Student: What is the target, and where does the binder sit?

Tutor: It is an Enterococcaceae protein containing a DNA polymerase III beta sliding clamp central domain. The site combines loops with parts of helices and strands, and the design is a helical minibinder of 69 residues.

Student: The target sequence is MTQQIKGIKNLNKHLKRAASNFDSRPILKCVHYGTDGSISVTDSHRMLLIKQFHTLEKEFNQDLTTMQIVEGVYPDVSRFIPSDFGTEITISLSVLIRIMKALGTKANEIVQWELLENKIIFRNQSDKMYYGEPIEISANANIIGEKFTICFSAKYIKECCEFFMDAKERYAVDNVTVKMASPIRPAVFTIDESKYSYLVTPVRTSIRTF

The starting binder is MSKEKIKELEKVTEEAIKISAEINGKPDVKDVSMYVFIWALQKGESVKETQEMLDYMKKFYKKVADKYQ

Predicted structure:
Amino acid sequence: MTQQIKGIKNLNKHLKRAASNFDSRPILKCVHYGTDGSISVTDSHRMLLIKQFHTLEKEFNQDLTTMQIVEGVYPDVSRFIPSDFGTEITISLSVLIRIMKALGTKANEIVQWELLENKIIFRNQSDKMYYGEPIEISANANIIGEKFTICFSAKYIKECCEFFMDAKERYAVDNVTVKMASPIRPAVFTIDESKYSYLVTPVRTSIRTF
Amino acid sequence: MSKEKIKELEKVTEEAIKISAEINGKPDVKDVSMYVFIWALQKGESVKETQEMLDYMKKFYKKVADKYQ
Repeated sequence: MTQQIKGIKNLNKHLKRAASNFDSRPILKCVHYGTDGSISVTDSHRMLLIKQFHTLEKEFNQDLTTMQIVEGVYPDVSRFIPSDFGTEITISLSVLIRIMKALGTKANEIVQWELLENKIIFRNQSDKMYYGEPIEISANANIIGEKFTICFSAKYIKECCEFFMDAKERYAVDNVTVKMASPIRPAVFTIDESKYSYLVTPVRTSIRTF
Repeated sequence: MSKEKIKELEKVTEEAIKISAEINGKPDVKDVSMYVFIWALQKGESVKETQEMLDYMKKFYKKVADKYQ
């Protein structure tokens, strides 16, 4: 039995979540099998890359619903991964998912992350017409490098964390590493750089800085 | 598709069903399809044959997956 078959709990579910549901770009409904042994999916807002997944020498696209081969050019997802990260965060996976669930609402899924010396303050401003204080939750984190404020969709971060909860081995430490280049460039989440990259684009906001 | 390929496809599919059941608590045909897809791409002589293998895998899955619930 190959290493690929002993893979990840709910793998198809996680890939479909990160793929597009829209018919306007049907190739994005697929998982892409790369020549480097990887698989990847993207919807233009987040990307899931799993390395060392297969040993094929060709590229293929597979529709995640029909499981059929689809011809077409899949976007080159590697060019979206920054090569120059100035910030590295280590934080509890279970804490992060709970905070995203608590602060992400249907009215406003955007959660601000304020990076500090040894913690992150998470904020949700629920309505642009409100005068009240934003809801804040803080968590301990190890943060190396430049500190700034960055905004994400709580939904994408929650789904990212759920993937890593299923992908981690039974005895793995409950931490996730987040690499960032700037507040406007994608962040890369992983529990193992040799195997997994979950990329999430930040939400640009010009309205509020706390 | 040769009789030898069919026998091997059934073996690989049943192994994938067992693993899917262990990982997920019950077998999931779409996860099984992804794992068998890699094997089918290696063994198929054409895209058409690879698709025939996956179609056969889905039929075989229906016959045997109940054993692993």

What are the outcomes based on?

Tutor: Every structure and effect comes from a computed prediction of the interface, with nothing measured.

Student: Suppose the first round brings L41F and Q42D. Is the binder poorer?

Tutor: No, it is predicted to be better. On binder helix 2, Phe41 keeps leucine's contacts with target Leu56 and Phe60 and also reaches target Lys58, while Asp42 stays against target Leu56. The ring may cover this patch more fully, though the mutations aren't separated. Both enter the working design.

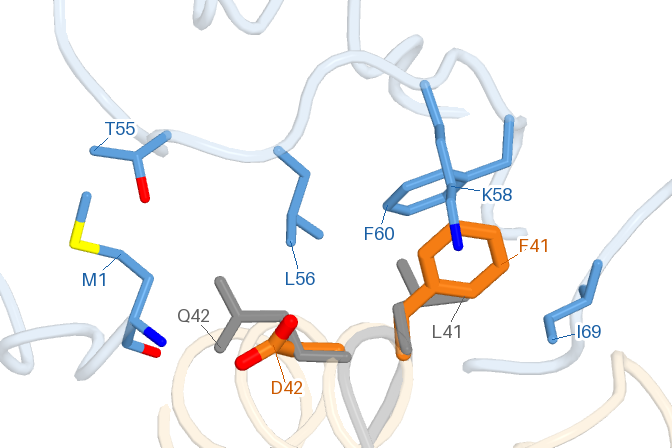
L41F and Q42D near target Leu56, Lys58 and Phe60, with old side chains gray, new ones orange and target residues blue. Each close-up shows one of several predicted models, with close polar atoms joined by dashes; a bond that most other predictions lack is treated as absent in the text.

Student: Do E15D and I23W improve affinity?

Tutor: No, predicted affinity drops. On binder helix 1, Asp15 grazes target Thr2 and Gln3, where glutamate has no lasting contact. Trp23 meets target Gly7 and Lys9 just as isoleucine does, so its bulk may be awkward against this loop. Neither is kept.

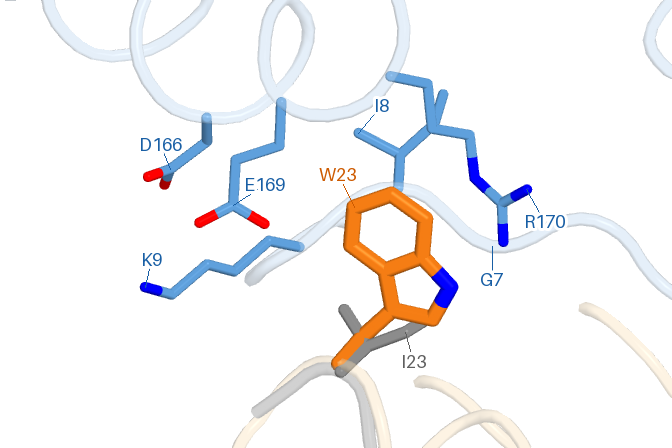
I23W with target Gly7, Ile8, Lys9, Asp166, Glu169 and Arg170.

Student: If I skip I23V, do I miss a better binder?

Tutor: Yes, it is expected to bind better, and it joins the working design. Valine retains the contacts with target Gly7 and Lys9 with one carbon fewer. Perhaps a compact side chain fits more comfortably against the loop.

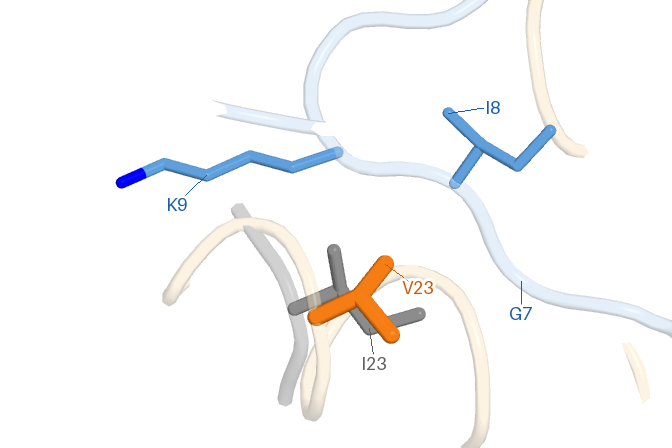
I23V beside target Gly7, Ile8 and Lys9.

Student: How does binding shift, if at all, with Q51N?

Tutor: Predicted binding hardly shifts. On binder helix 3, the shorter amide loses a hydrogen bond to target Gln68, but still lies against target Gln68 and Ile69 and bonds to the latter's backbone. The working design keeps Gln51.

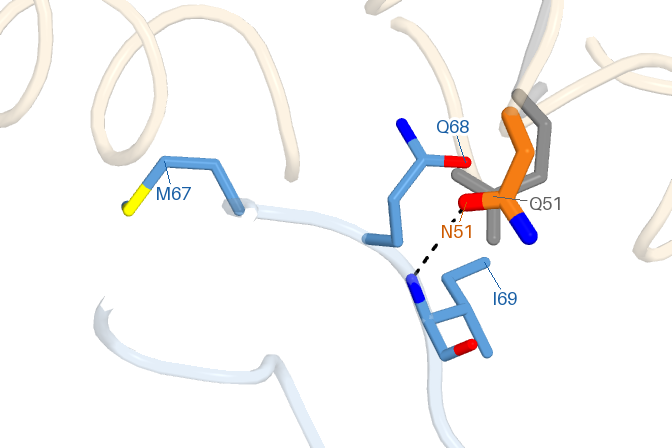
Q51N beside target Met67, Gln68 and Ile69.

Student: Suppose T50V is present. Does the binder get worse?

Tutor: No, it is modelled as better, so Val50 stays. Replacing a hydroxyl with a methyl on helix 3 actually loosens contact with target Ile69, so direct packing doesn't explain the gain. Elsewhere, binder Lys30 gains a hydrogen bond to the target's Leu64 backbone, binder Asp31 gains one to target Asn12, and binder Met34 reaches target Phe53. Helix 2 may be settling differently.

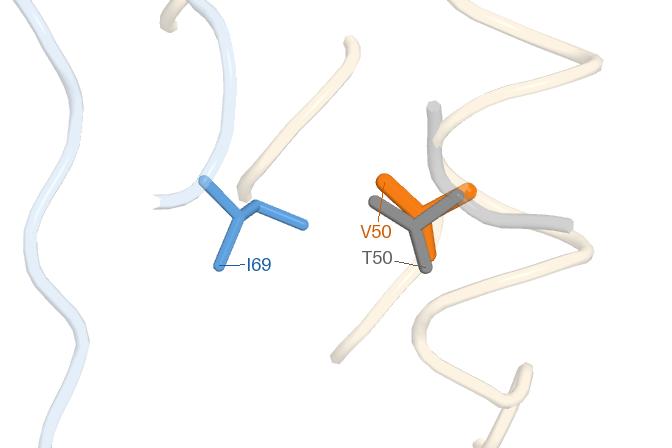
T50V beside target Ile69.

Student: Is affinity improved by D31W with F41W?

Tutor: No, computed affinity falls sharply, and both are left out. Binder Trp31 trades the hydrogen bond to target Asn12 for contact with target Ile5. Binder Trp41 keeps phenylalanine's partners and adds target Lys58. The lost bond or the extra bulk could be responsible.

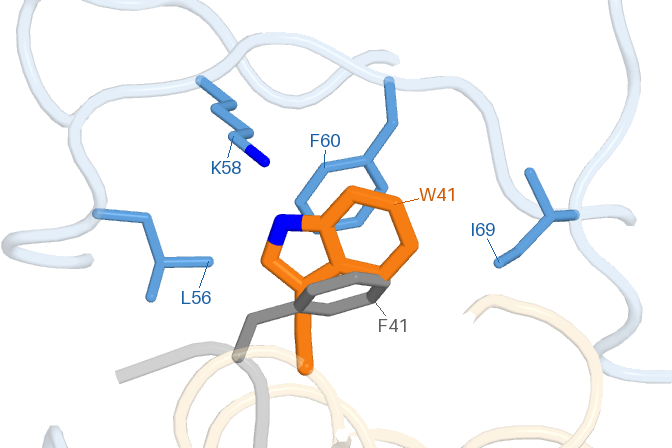
F41W among target Leu56, Lys58, Phe60 and Ile69.

Student: I'm tempted to drop S33A. Would I miss a better binder?

Tutor: Yes, keep it in the working design; predicted binding improves. On helix 2, both serine and alanine rest against target Met67, whose nonpolar side chain probably prefers a methyl to a hydroxyl. Binder Leu54 now reaches that methionine too.

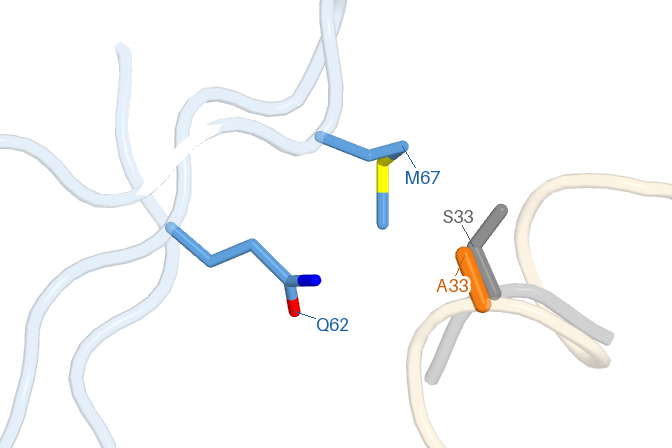
S33A beside target Gln62 and Met67.

Student: How does binding shift with Q51N on this working design?

Tutor: It shifts far downward in the prediction, so Gln51 stays. Asparagine keeps the same contacts with target Gln68 and Ile69, but binder Phe37 loses target Gln62, and binder Ile38 loses target Tyr33 and Leu56. Holding on with a shorter side chain might displace helix 2, although the earlier neutral round shows that any cost depends on context.

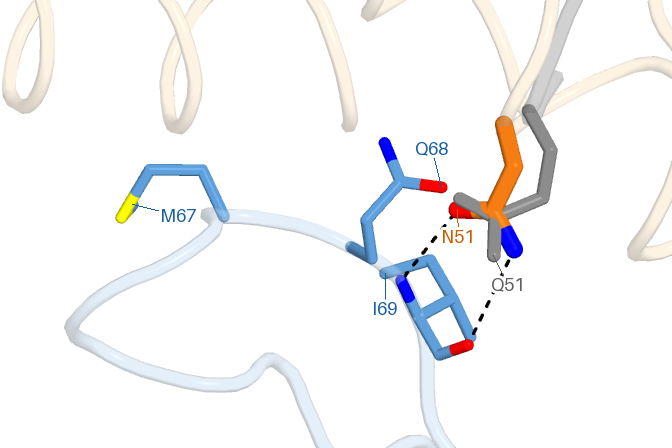
Q51N with target Met67, Gln68 and Ile69.

Student: Suppose the binder carries L54I. Is it poorer?

Tutor: No, it is predicted to be about as good. Either isomer on helix 3 lies against target Met67 and Gln68. Nearby, new hydrogen bonds to target Gln68 may offset one lost to the target's Ile69 backbone. The binder keeps Leu54.

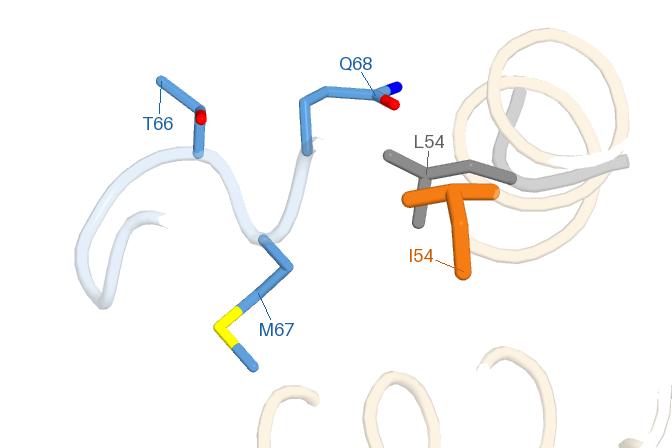
L54I beside target Thr66, Met67 and Gln68.

Student: Do V12A and V23I raise affinity?

Tutor: No, modelled affinity declines, and neither is adopted. Binder position 12, on helix 1, has no stable target contact either way, and Ile23 meets target Gly7 and Lys9 as valine does. The result fits the earlier preference for Val23, though Ala12 may contribute.

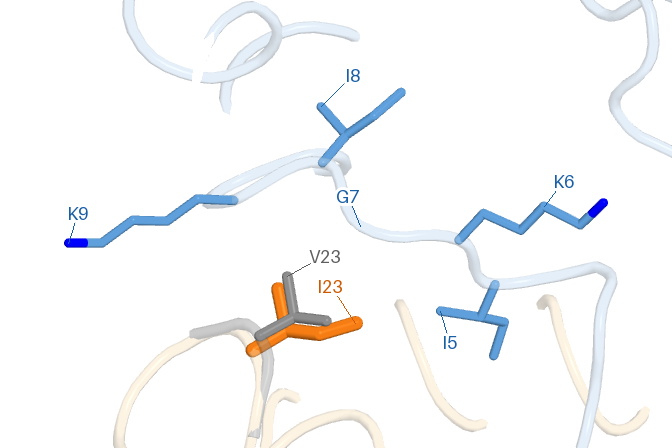
V23I alongside target Ile5 through Lys9.

Student: Would dropping D42L with L54S mean missing a better binder?

Tutor: No, drop them; expected binding is much weaker. Binder Leu42 rests on target Leu56, which aspartate only brushes, but Ser54 gives up leucine's hold on target Met67 and Gln68. Losing that nonpolar cover is a plausible cause, though it isn't isolated.

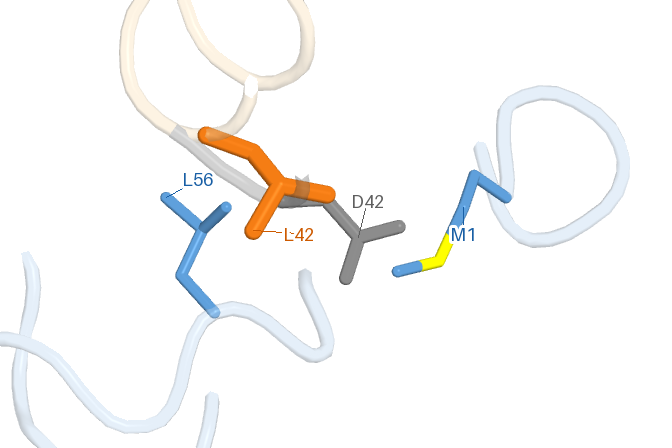
D42L near target Met1 and Leu56.

Student: Which way, if any, does binding move with A33M?

Tutor: Steeply downward, by prediction. Methionine still touches target Met67, but the binder's hydrogen bonds to target Leu64 and Asn12 give way to others, and its Met34 leaves target Phe53. The longer side chain probably pushes helix 2 out of place. The binder keeps Ala33.

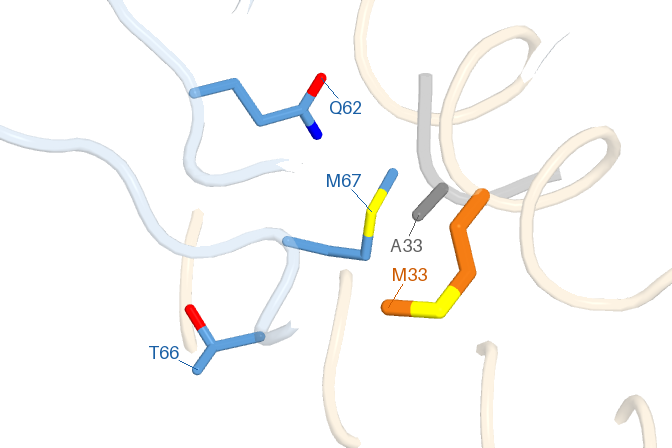
A33M beside target Gln62, Thr66 and Met67.

Student: Suppose M34Q is introduced. Is this a poorer binder?

Tutor: Yes, it is predicted to be far poorer. Binder Met34, on helix 2, nestles against target Leu15 and Phe53. Glutamine instead touches target Leu11 and hydrogen-bonds to target Tyr33 and Gln62. Those bonds apparently cannot repay burying a polar group and losing methionine's packing, so Met34 stays.

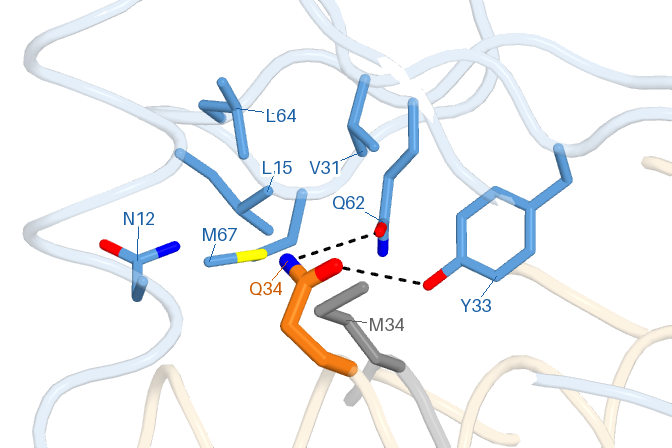
M34Q among target Leu15, Val31, Tyr33 and Gln62.

Student: Does F41S improve affinity?

Tutor: No, computed affinity drops greatly. Binder Phe41 spans target Leu56, Lys58, Phe60 and Ile69, whereas serine reaches only Phe60. A small polar side chain likely leaves this largely greasy patch uncovered. The ring stays.

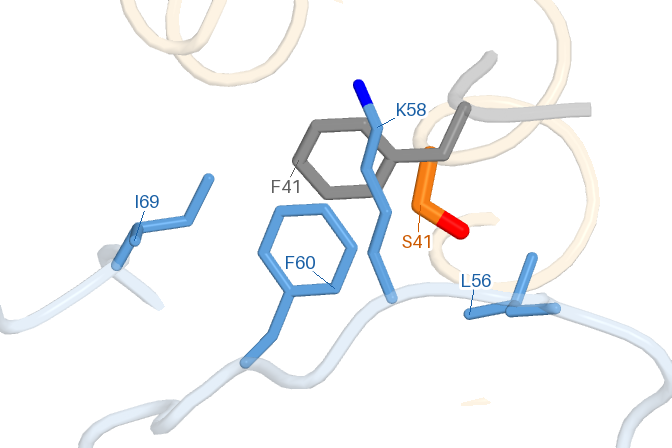
F41S among target Leu56, Lys58, Phe60 and Ile69.

Student: If I pass over K7E with Q51N, do I lose a better binder?

Tutor: No, predicted binding is about the same, and neither is carried forward. Binder position 7, on helix 1, makes no lasting target contact with either charge, and Asn51 retains target Gln68 and Ile69. The contacts don't explain why the pair fares so much better than Q51N alone on the same design.

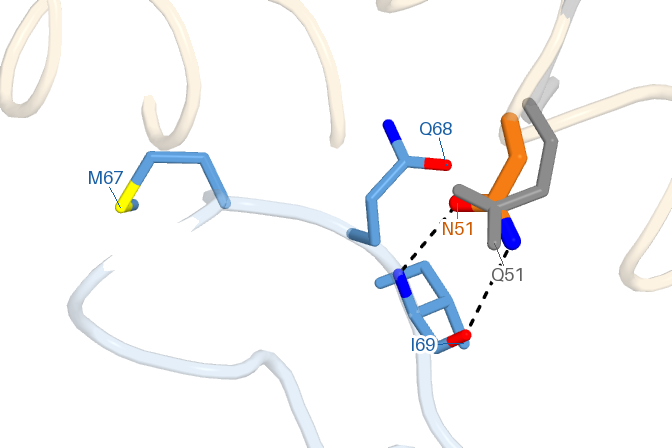
Q51N near target Met67, Gln68 and Ile69.

Student: How does binding respond to N24Y with M34Y?

Tutor: Predicted binding shifts far downward, so both are discarded. In the working design, Asn24 on helix 1 bonds to the target's Asn10 backbone, and Met34 meets target Leu15 and Phe53. The variant cannot be placed reliably, so its contacts are unknown, and crowding by the rings is only a guess.

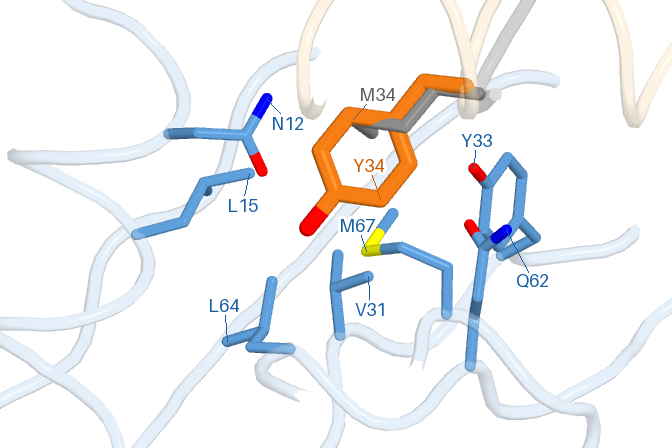
M34Y, laid onto the earlier design's pose, among target Leu15, Val31, Tyr33 and Gln62.

Student: Which design is best overall?

Tutor: The one carrying I23V, S33A, L41F, Q42D and T50V. It is predicted to bind far better than the start, with a confidently modelled interface.

Its sequence is MSKEKIKELEKVTEEAIKISAEVNGKPDVKDVAMYVFIWAFDKGESVKEVQEMLDYMKKFYKKVADKYQ

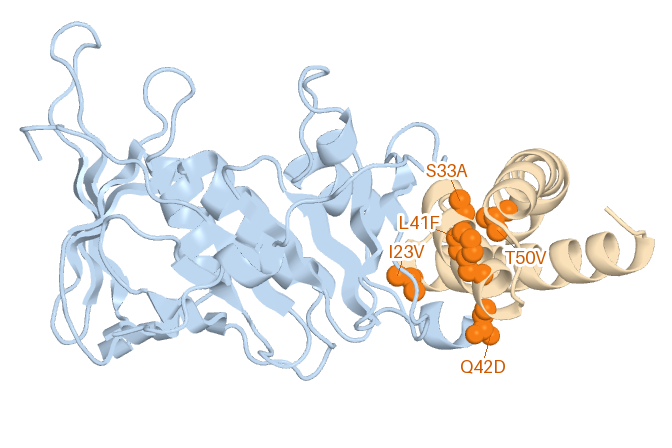
The final complex, with the target pale blue, the binder pale orange and side chains that differ from the start as orange spheres.

Student: What does this target want from a binder?

Tutor: The predictions favor a nonpolar face on binder helix 2: little Ala33 against target Met67, flexible Met34 against target Leu15 and Phe53, and Phe37, Ile38 and Phe41 over the patch around target Leu56 and Phe60. On the binder's flanking helices, they favor compact Val23, valine over threonine at 50, and leucine or isoleucine at 54. Binder Asn24, Lys30, Asp31, Gln51 and Lys58 supply hydrogen bonds, mostly to the target's backbone.

They disfavor a long side chain at binder position 33 and polar replacements at 34 or 41, and shortening Gln51 is risky. On the weaker evidence of paired mutations, they also disfavor large rings at 23, 24, 31 or 34, and serine at 54.